Tuning a nanobody against ZapE

An arginine on a strand of the cell division protein ZapE offers a binder three things: a charge to pair with, a long side chain to lean on and a backbone to hydrogen-bond with. Beside it lies a hydrophobic patch of valine, isoleucine and phenylalanine. All structures and binding outcomes here are computational estimates, and none has been measured.

Target sequence: MGNAGRWRWCDLPVPRAVGGIARLSFDELCVAARGAADYLALAQHFHTLFIDNIPRLRTDKRNEAVRFVTLIDALYEHKVKLVASADGEPDALYPAGDGAFEFERTVSRLMEMRAQHYLALPHLGRSD

Starting nanobody: EVQLVESGGGLVQAGGSLRLSCVASGIIIGYVVIAWYRQPPGNERDWVATIYSDSIRYADSVKGRFTVSRDNAKNTLYLQMNSLEPEDTATYYCWDFTEDIWGQGTLVTVSS

Predicted structure:
């Protein structure tokens, strides 16, 4: 277990990490009961985050969608680089349901996070 | 199948230099997170350095002495080790963080 143990104080285990890079699944981040403090801790500590298996969220998955929005906000604010595997493009991930209109801002942020100008920004968090 | 093969280890006097290689197959080395670790005799594996794209990080114990570089045409990662000390004696491994695959290691012995 690389550097995951340094973040035990926020109760979010990070199962794989090295050199300021972490890898977690959508389930670990957004299906589990996590809050903004967990996402801020991730965004402050890691300059790059791998997120595996982001699903297309059905209309009954509002809580997961809200957590994902909160996560992406934290990553974006700290200029964290995102590497993701997902079941679709950002605009297909939560296209309908409560909060889907508000999710469009997260789609815009995800699209910007793929752009070269974003990838060139320095991380705004703790140094590793 | 992902494979990583380290080479370049050997016996070197303190103050000397050595360059290790990690040749990858089954992945494109420039697209993955690769780390160097070392395992001193009788001890746990210690992180040495990580490279991902243009980002390189080093353990404090090796900063200024060790340099990571990559040759994409040869699909090879290098660890240039300078100013070697006896404490650097270890088996050195490269690790694919993305696939969780380790190489078999190459032994470096630094004599005083």
């Amino acid at each position: 277990m690389g550097n995951a143990g340094r973040w035990r104080w926020c109760d979010l285990p990070v199962p794989r990490a090295v050199g300021g890079i972490a890898r977690l699944s959508f389930d670990e981040l957004c299906v589990a009961a996590r809050g903004a403090a967990d996402y801020l801790a991730l965004a402050q500590h890691f300059h790059t985050l791998f997120i595996d298996n982001i699903p297309r969220l059905r209309t009954d998955k509002r809580n997961e969608a809200v957590r994902f929005v909160t996560l992406i906000d934290a990553l974006y604010e700290h200029k964290v680089k995102l590497v993701a595997s997902a079941d679709g493009e950002p605009d297909a991930l939560y296209p309908a349901g409560d909060g889907a209109f508000e999710f469009e801002r997260t789609v815009s942020r995800l699209m910007e996070m793929r752009a070269q100008h974003y990838l060139a920004l320095p991380h705004l968090g703790r140094s590793d | 199948e992902v494979q990583l093969v380290e080479s370049g280890g050997g016996l070197v006097q303190a103050g000397g230099s050595l360059r290790l290689s990690c040749v990858a197959s089954g992945i494109i080395i420039g697209y993955v997170v690769i780390a160097w670790y070392r395992q001193p005799p009788g001890n746990e594996r210690d992180w040495v350095a990580t490279i991902y794209s243009d980002s390189i990080r080093y353990a404090d114990s090796v900063k200024g002495r060790f340099t990571v570089s990559r040759d994409n045409a040869k699909n090879t990662l290098y660890l240039q080790m300078n100013s070697l000390e006896p404490e650097d004696t270890a088996t050195y491994y490269c690790w694919d963080f993305t696939e969780d695959i380790w190489g078999q290691g190459t032994l470096v012995t630094v004599s005083s």

Numbering is sequential along each chain, with no antibody scheme. The arginine is target R16, and the patch is target V18, I21 and F50. In the nanobody's CDR3 loop, D100 forms a salt bridge with the arginine, while F97 lies across target R16, A17, V18, I21, A22 and R23. Each step mutates the best nanobody so far, the parent, and only a predicted gain replaces it.

Step 1. S55Y, in CDR2, is predicted to be harmful. The serine only grazes target H47, and the mutant cannot be placed reliably on the target, so contacts leave the loss unexplained.

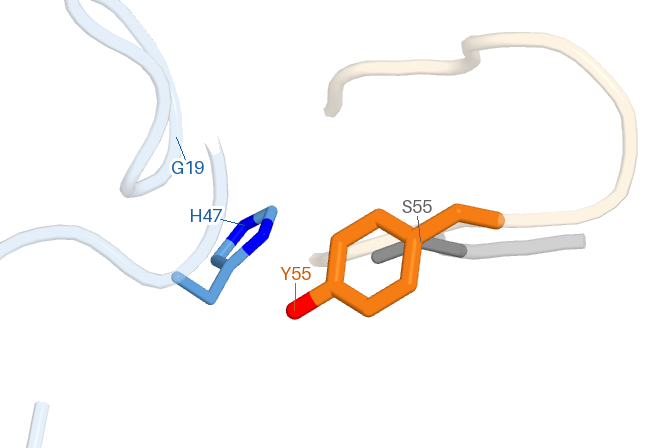
S55Y near target G19 and H47, with the old side chain gray, the new one orange and target residues blue. These views use one predicted model apiece and draw its polar contacts as dashes; the text goes by what most predictions agree on, which may be fewer bonds.

Step 2. F97Y brings a large predicted loss. The phenylalanine covers target V18 and I21 and forms a backbone hydrogen bond with R16. No dependable complex emerges with tyrosine, whose hydroxyl may be costly to bury there.

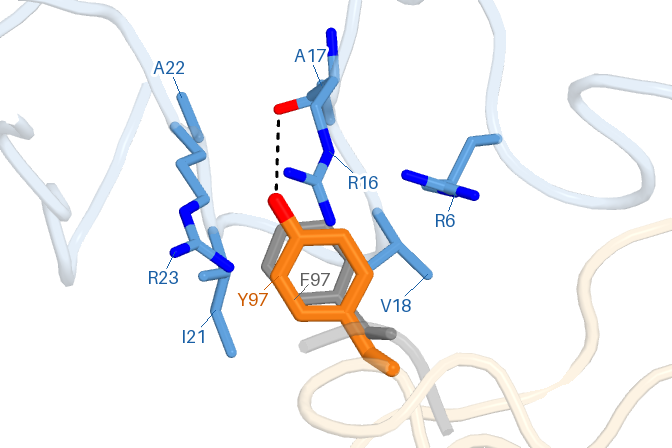
F97Y with target R6, R16, A17, V18, I21, A22 and R23.

Step 3. F97V is predicted to diminish binding sharply. The mutant's placement is uncertain, but valine, though hydrophobic, is probably too short to cover the surface that the ring spans.

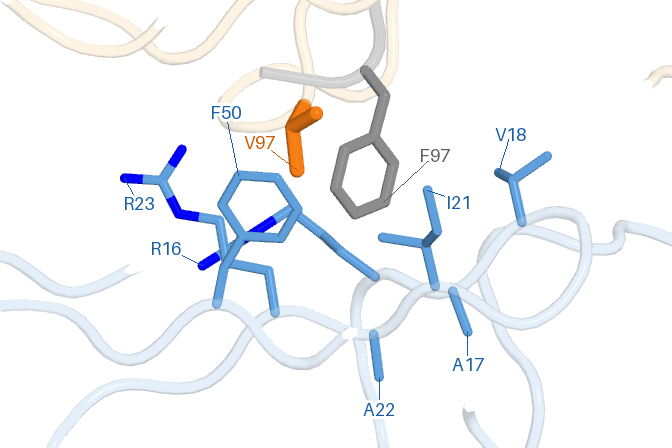
F97V with target R16, V18, I21, R23 and F50.

Step 4. Together, S55F, F97V and D100Y are predicted to be very harmful. They remove both the ring at 97 and the salt bridge to target R16, leaving no convincing complex. F97V was damaging alone, so the other two cannot be judged.

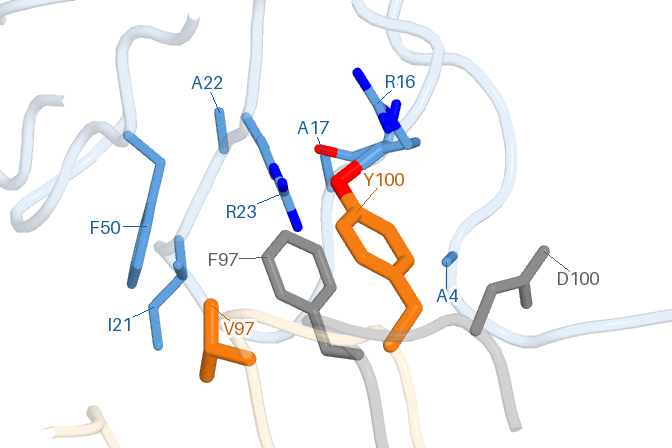
F97V and D100Y near target R16, I21, R23 and F50.

Step 5. I29V and Y31I in CDR1, with E99N in CDR3, give a predicted loss. None of the original residues touches the target consistently, and the mutant's position is unresolved, so contacts offer no explanation.

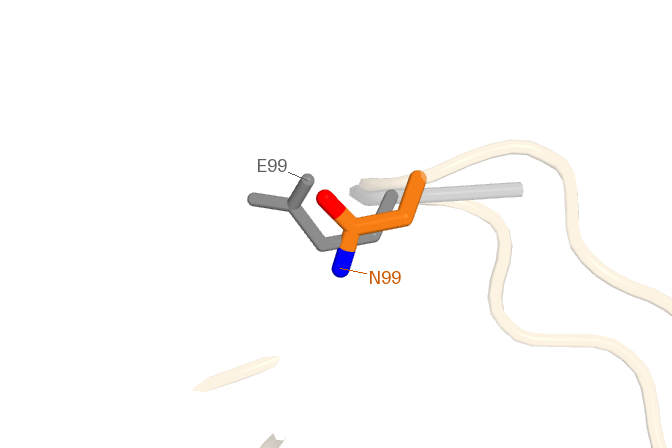
E99N, with no target residue close enough to draw.

Step 6. A large predicted loss follows Y52W, R57S and F97G. In the parent's CDR2, Y52 rests on target I21 and F50, while R57 skims target G19, G20 and H47. The mutant has no reliable fit. Losing the side chain at 97 is a plausible cause, though it is not isolated.

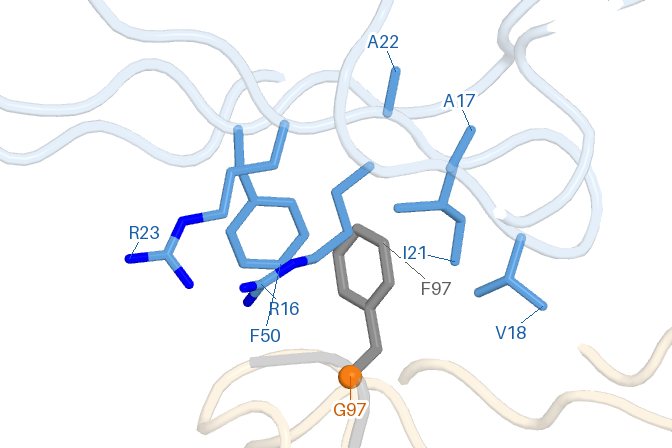
F97G laid onto the parent's pose, near target R16, V18, I21 and R23.

Step 7. S53R, S55Y and T98F are predicted to boost binding, and the mutant becomes the parent. In CDR3, F98 keeps the threonine's backbone hydrogen bonds to target R16 and R23 and adds packing against target R23 and F50. Nanobody Y55 lies against target H47 and K81 and hydrogen-bonds to the backbone of target L119, which nanobody R53 brushes. No single mutation earns the credit, but S55Y was harmful alone, so its value may depend on its surroundings.

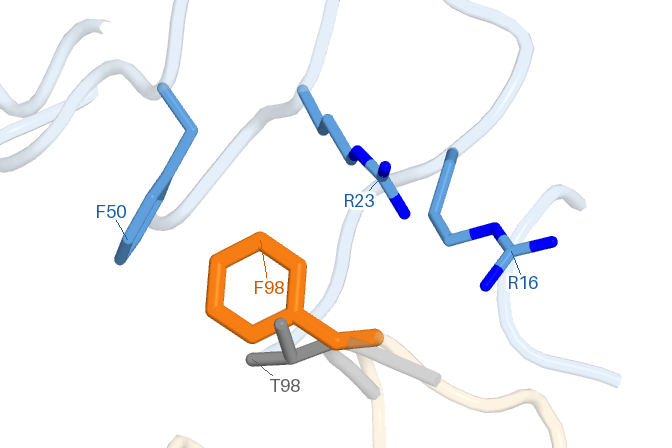
T98F with target R16, R23 and F50.

Step 8. D100L is predicted to be harmless but brings no gain, so D100 stays. In this parent the aspartate hardly reaches target R16, whereas leucine packs against it. The negative charge appears dispensable here.

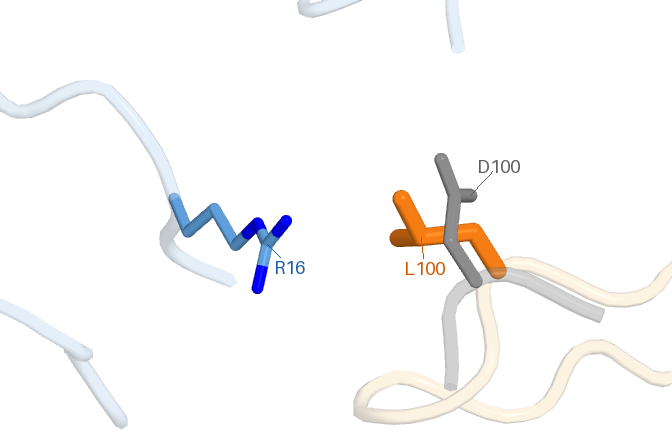
D100L beside target R16.

Step 9. Y31N, Y52F and Y55T yield a predicted gain and are carried forward. Nanobody F52 keeps target T48 and F50 and trades I21 for V83, a largely nonpolar setting that may suit a ring without a hydroxyl. Nanobody T55 retains only target H47, and position 31 still makes no steady contact. Their separate effects are unknown.

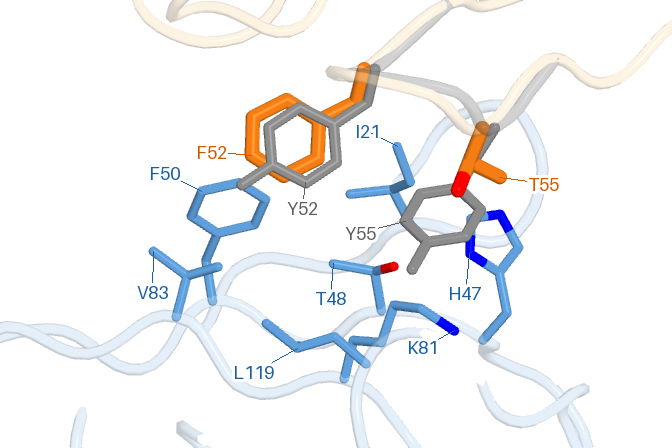
Y52F and Y55T with target I21, H47, T48, F50, K81, V83 and L119.

Step 10. On this parent, F97Y is predicted to be harmful. Tyrosine adds hydrogen bonds to the backbone of target R16 and R23 but loses packing against A17. New hydrogen bonds may not repay the cost of taking a polar group out of water.

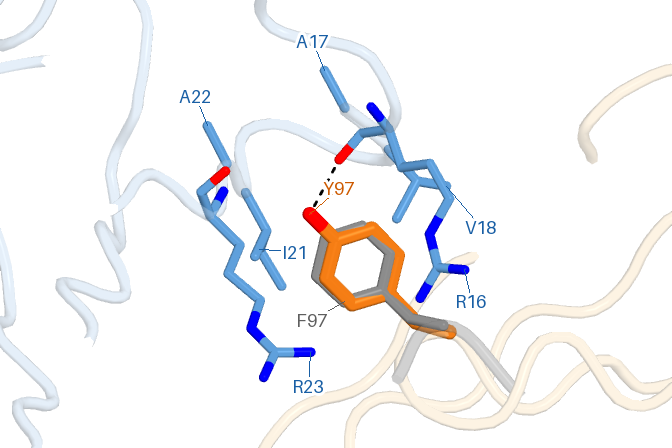
F97Y with target R16, A17, V18, I21, A22 and R23.

Step 11. W95I, in CDR3, is predicted to be helpful and joins the parent. The tryptophan rested on target V18, while isoleucine makes no lasting contact. The nanobody shifts: its F98 gains packing against target R16 and I21, as its F97 lets go of target R16 and R23. The smaller side chain may help indirectly, by letting the loop settle differently.

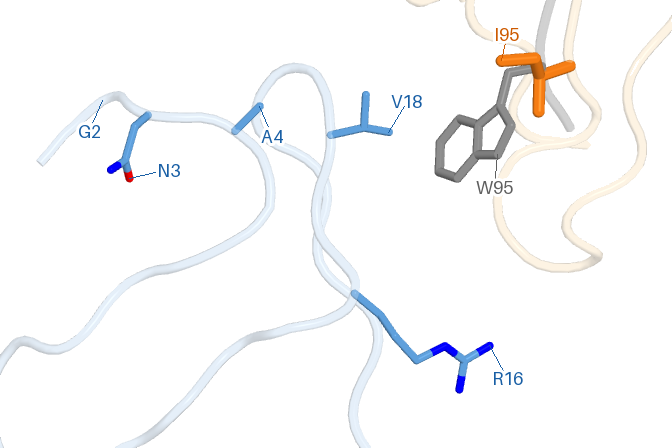
W95I near target G2, N3, A4, R16 and V18.

Step 12. V33M, T50F and F98D are predicted to diminish binding greatly. In the parent, V33 of CDR1 and F98 both meet target I21 and F50, with CDR2's T50 at the patch's edge. No trustworthy complex results. Charge on a hydrophobic surface, crowding by larger side chains, or both could be responsible.

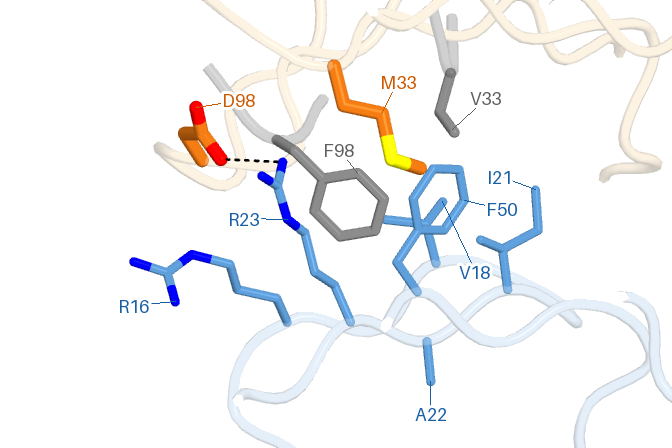
F98D and V33M near target R16, V18, I21, R23 and F50.

Step 13. R57W produces a predicted loss. The arginine lies against target G19 and H47. Tryptophan keeps H47 and adds a hydrogen bond to it but gives up G19, suggesting that a flexible side chain follows these loops better.

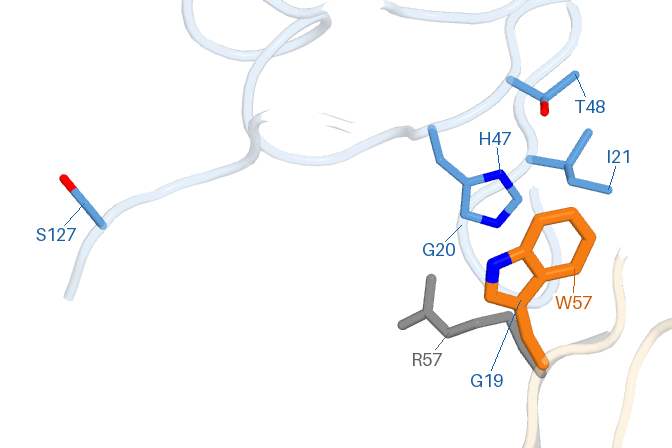
R57W near target G19, G20, H47 and T48.

Step 14. F98Y is predicted to be very harmful. Tyrosine hydrogen-bonds to target D52 and gains a backbone bond with target R23, but leaves target R16 and I21. Nanobody F97 regains the two arginines, while nanobody F52 loses target I21. Satisfying the hydroxyl may pull the interface away from better hydrophobic packing.

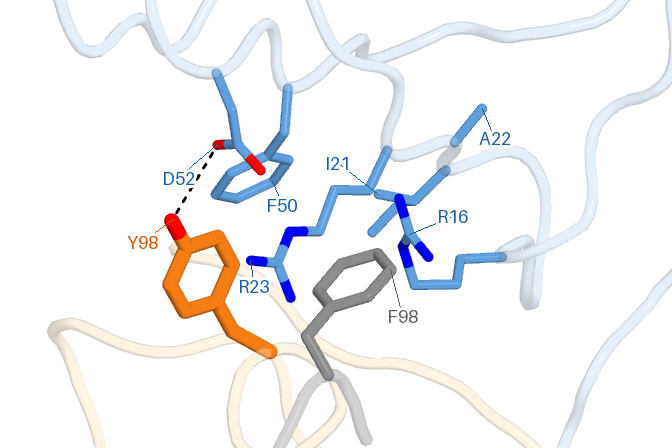
F98Y with target R16, I21, R23, F50 and D52.

Step 15. Combining I29V, F52Y and F98T causes a large predicted loss. Position 29 had no steady contact, but both phenylalanines covered target I21 and F50. The mutant cannot be placed with confidence, so blaming the two reversions is an inference.

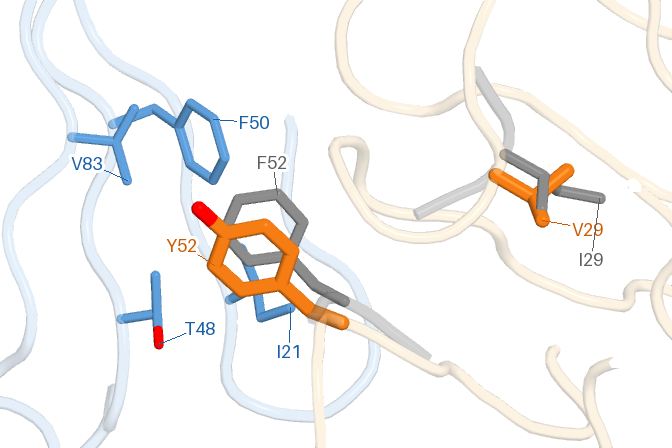
F52Y and I29V with target I21, T48, F50 and V83.

Step 16. R53F, F97L and F98L are predicted to diminish binding severely. Nanobody R53 only brushed target V83, whereas the two rings spanned target R16, A17, V18, I21, R23 and F50. The new arrangement is unclear, but leucines may lack the broad, flat faces this surface seems to favor.

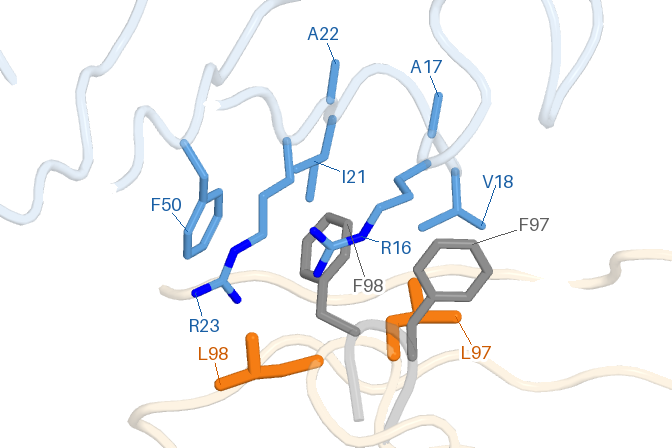
F98L and F97L laid onto the parent's pose, near target R16, V18, I21, R23 and F50.

Step 17. T55Y is a predicted gain and is kept. Threonine reached only target H47, while tyrosine also restores packing against K81 and the hydrogen bond to the backbone of L119. Tyrosine here was harmful in step 1, so it probably needs the other mutations to position it. Step 9 may have succeeded despite removing it.

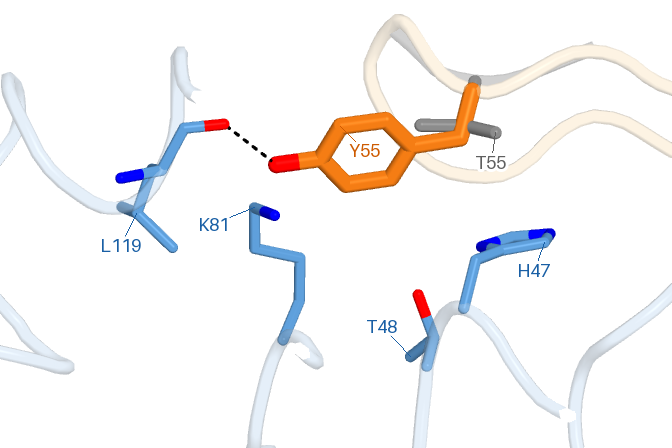
T55Y with target H47, T48, K81 and L119.

Step 18. V33I, Y55M and F98V are predicted to be strongly harmful. No clear binding mode remains. Methionine cannot donate the hydrogen bond to target L119, and the other two mutations reshape the surface facing target I21 and F50, so any of them could contribute.

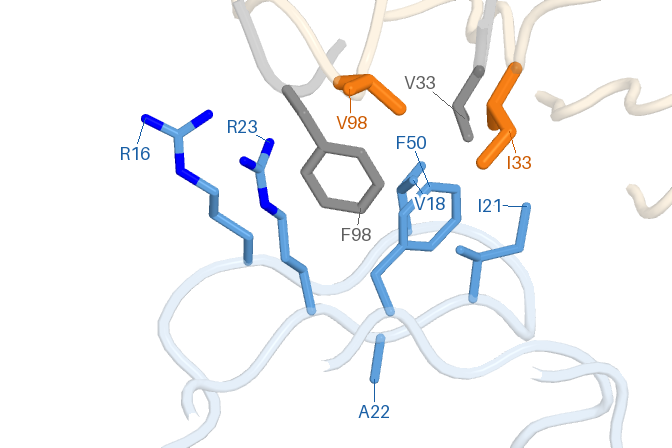
F98V and V33I near target R16, V18, I21, R23 and F50.

Step 19. Y55W, F97A and F98W lead to a large predicted loss. Nanobody W98 spreads over target A17 and V18, which A97 largely vacates. However, nanobody W55 lacks the hydrogen bond to target L119, and nanobody W47, T50 and F52 lose target V18, G19 and I21, respectively. One large ring apparently cannot offset losses across the interface.

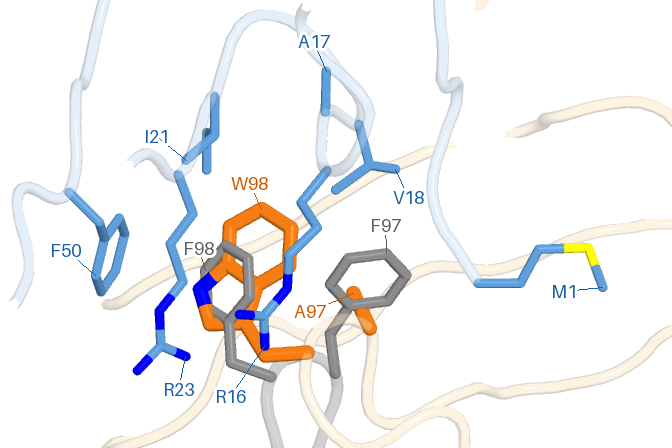
F98W and F97A near target M1, R16, A17, V18, I21, R23 and F50.

The best design comes from step 17. It carries Y31N, Y52F, S53R, S55Y, W95I and T98F, and is predicted to bind far better than the starting nanobody.

Final nanobody: EVQLVESGGGLVQAGGSLRLSCVASGIIIGNVVIAWYRQPPGNERDWVATIFRDYIRYADSVKGRFTVSRDNAKNTLYLQMNSLEPEDTATYYCIDFFEDIWGQGTLVTVSS

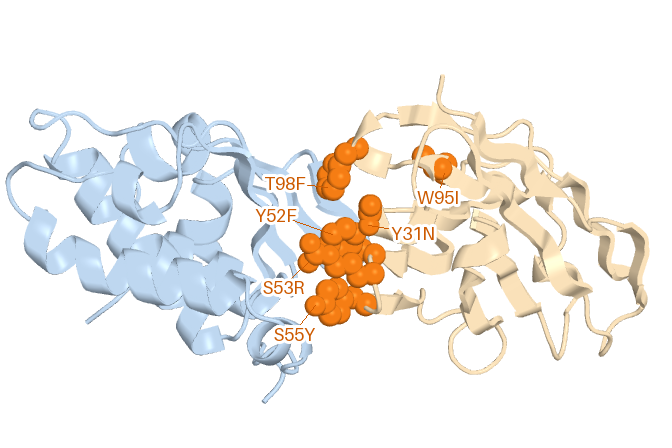
The final complex, with the target pale blue, the nanobody pale orange and side chains that differ from the start as orange spheres.

Against this target, the predictions favor three nanobody phenylalanines: F97 on target A17 and V18, F98 on target R16, I21, R23 and F50, and F52 on target I21, T48, F50 and V83. Single mutations support the first two, while F52 was only tested in combinations. Nanobody V33, Y37, W47 and T50 complete the cover around the hydrophobic patch.

With that core in place, the predictions prefer isoleucine to tryptophan at 95, arginine at 57 against target G19 and H47, and tyrosine at 55 to reach target K81 and the backbone of L119. They disfavor tryptophan at 57, a hydroxyl on ring 97 or 98, and a small side chain at 97, and every combination that shrinks F98 also fares badly. Above all, they argue against trading packing for an extra hydrogen bond.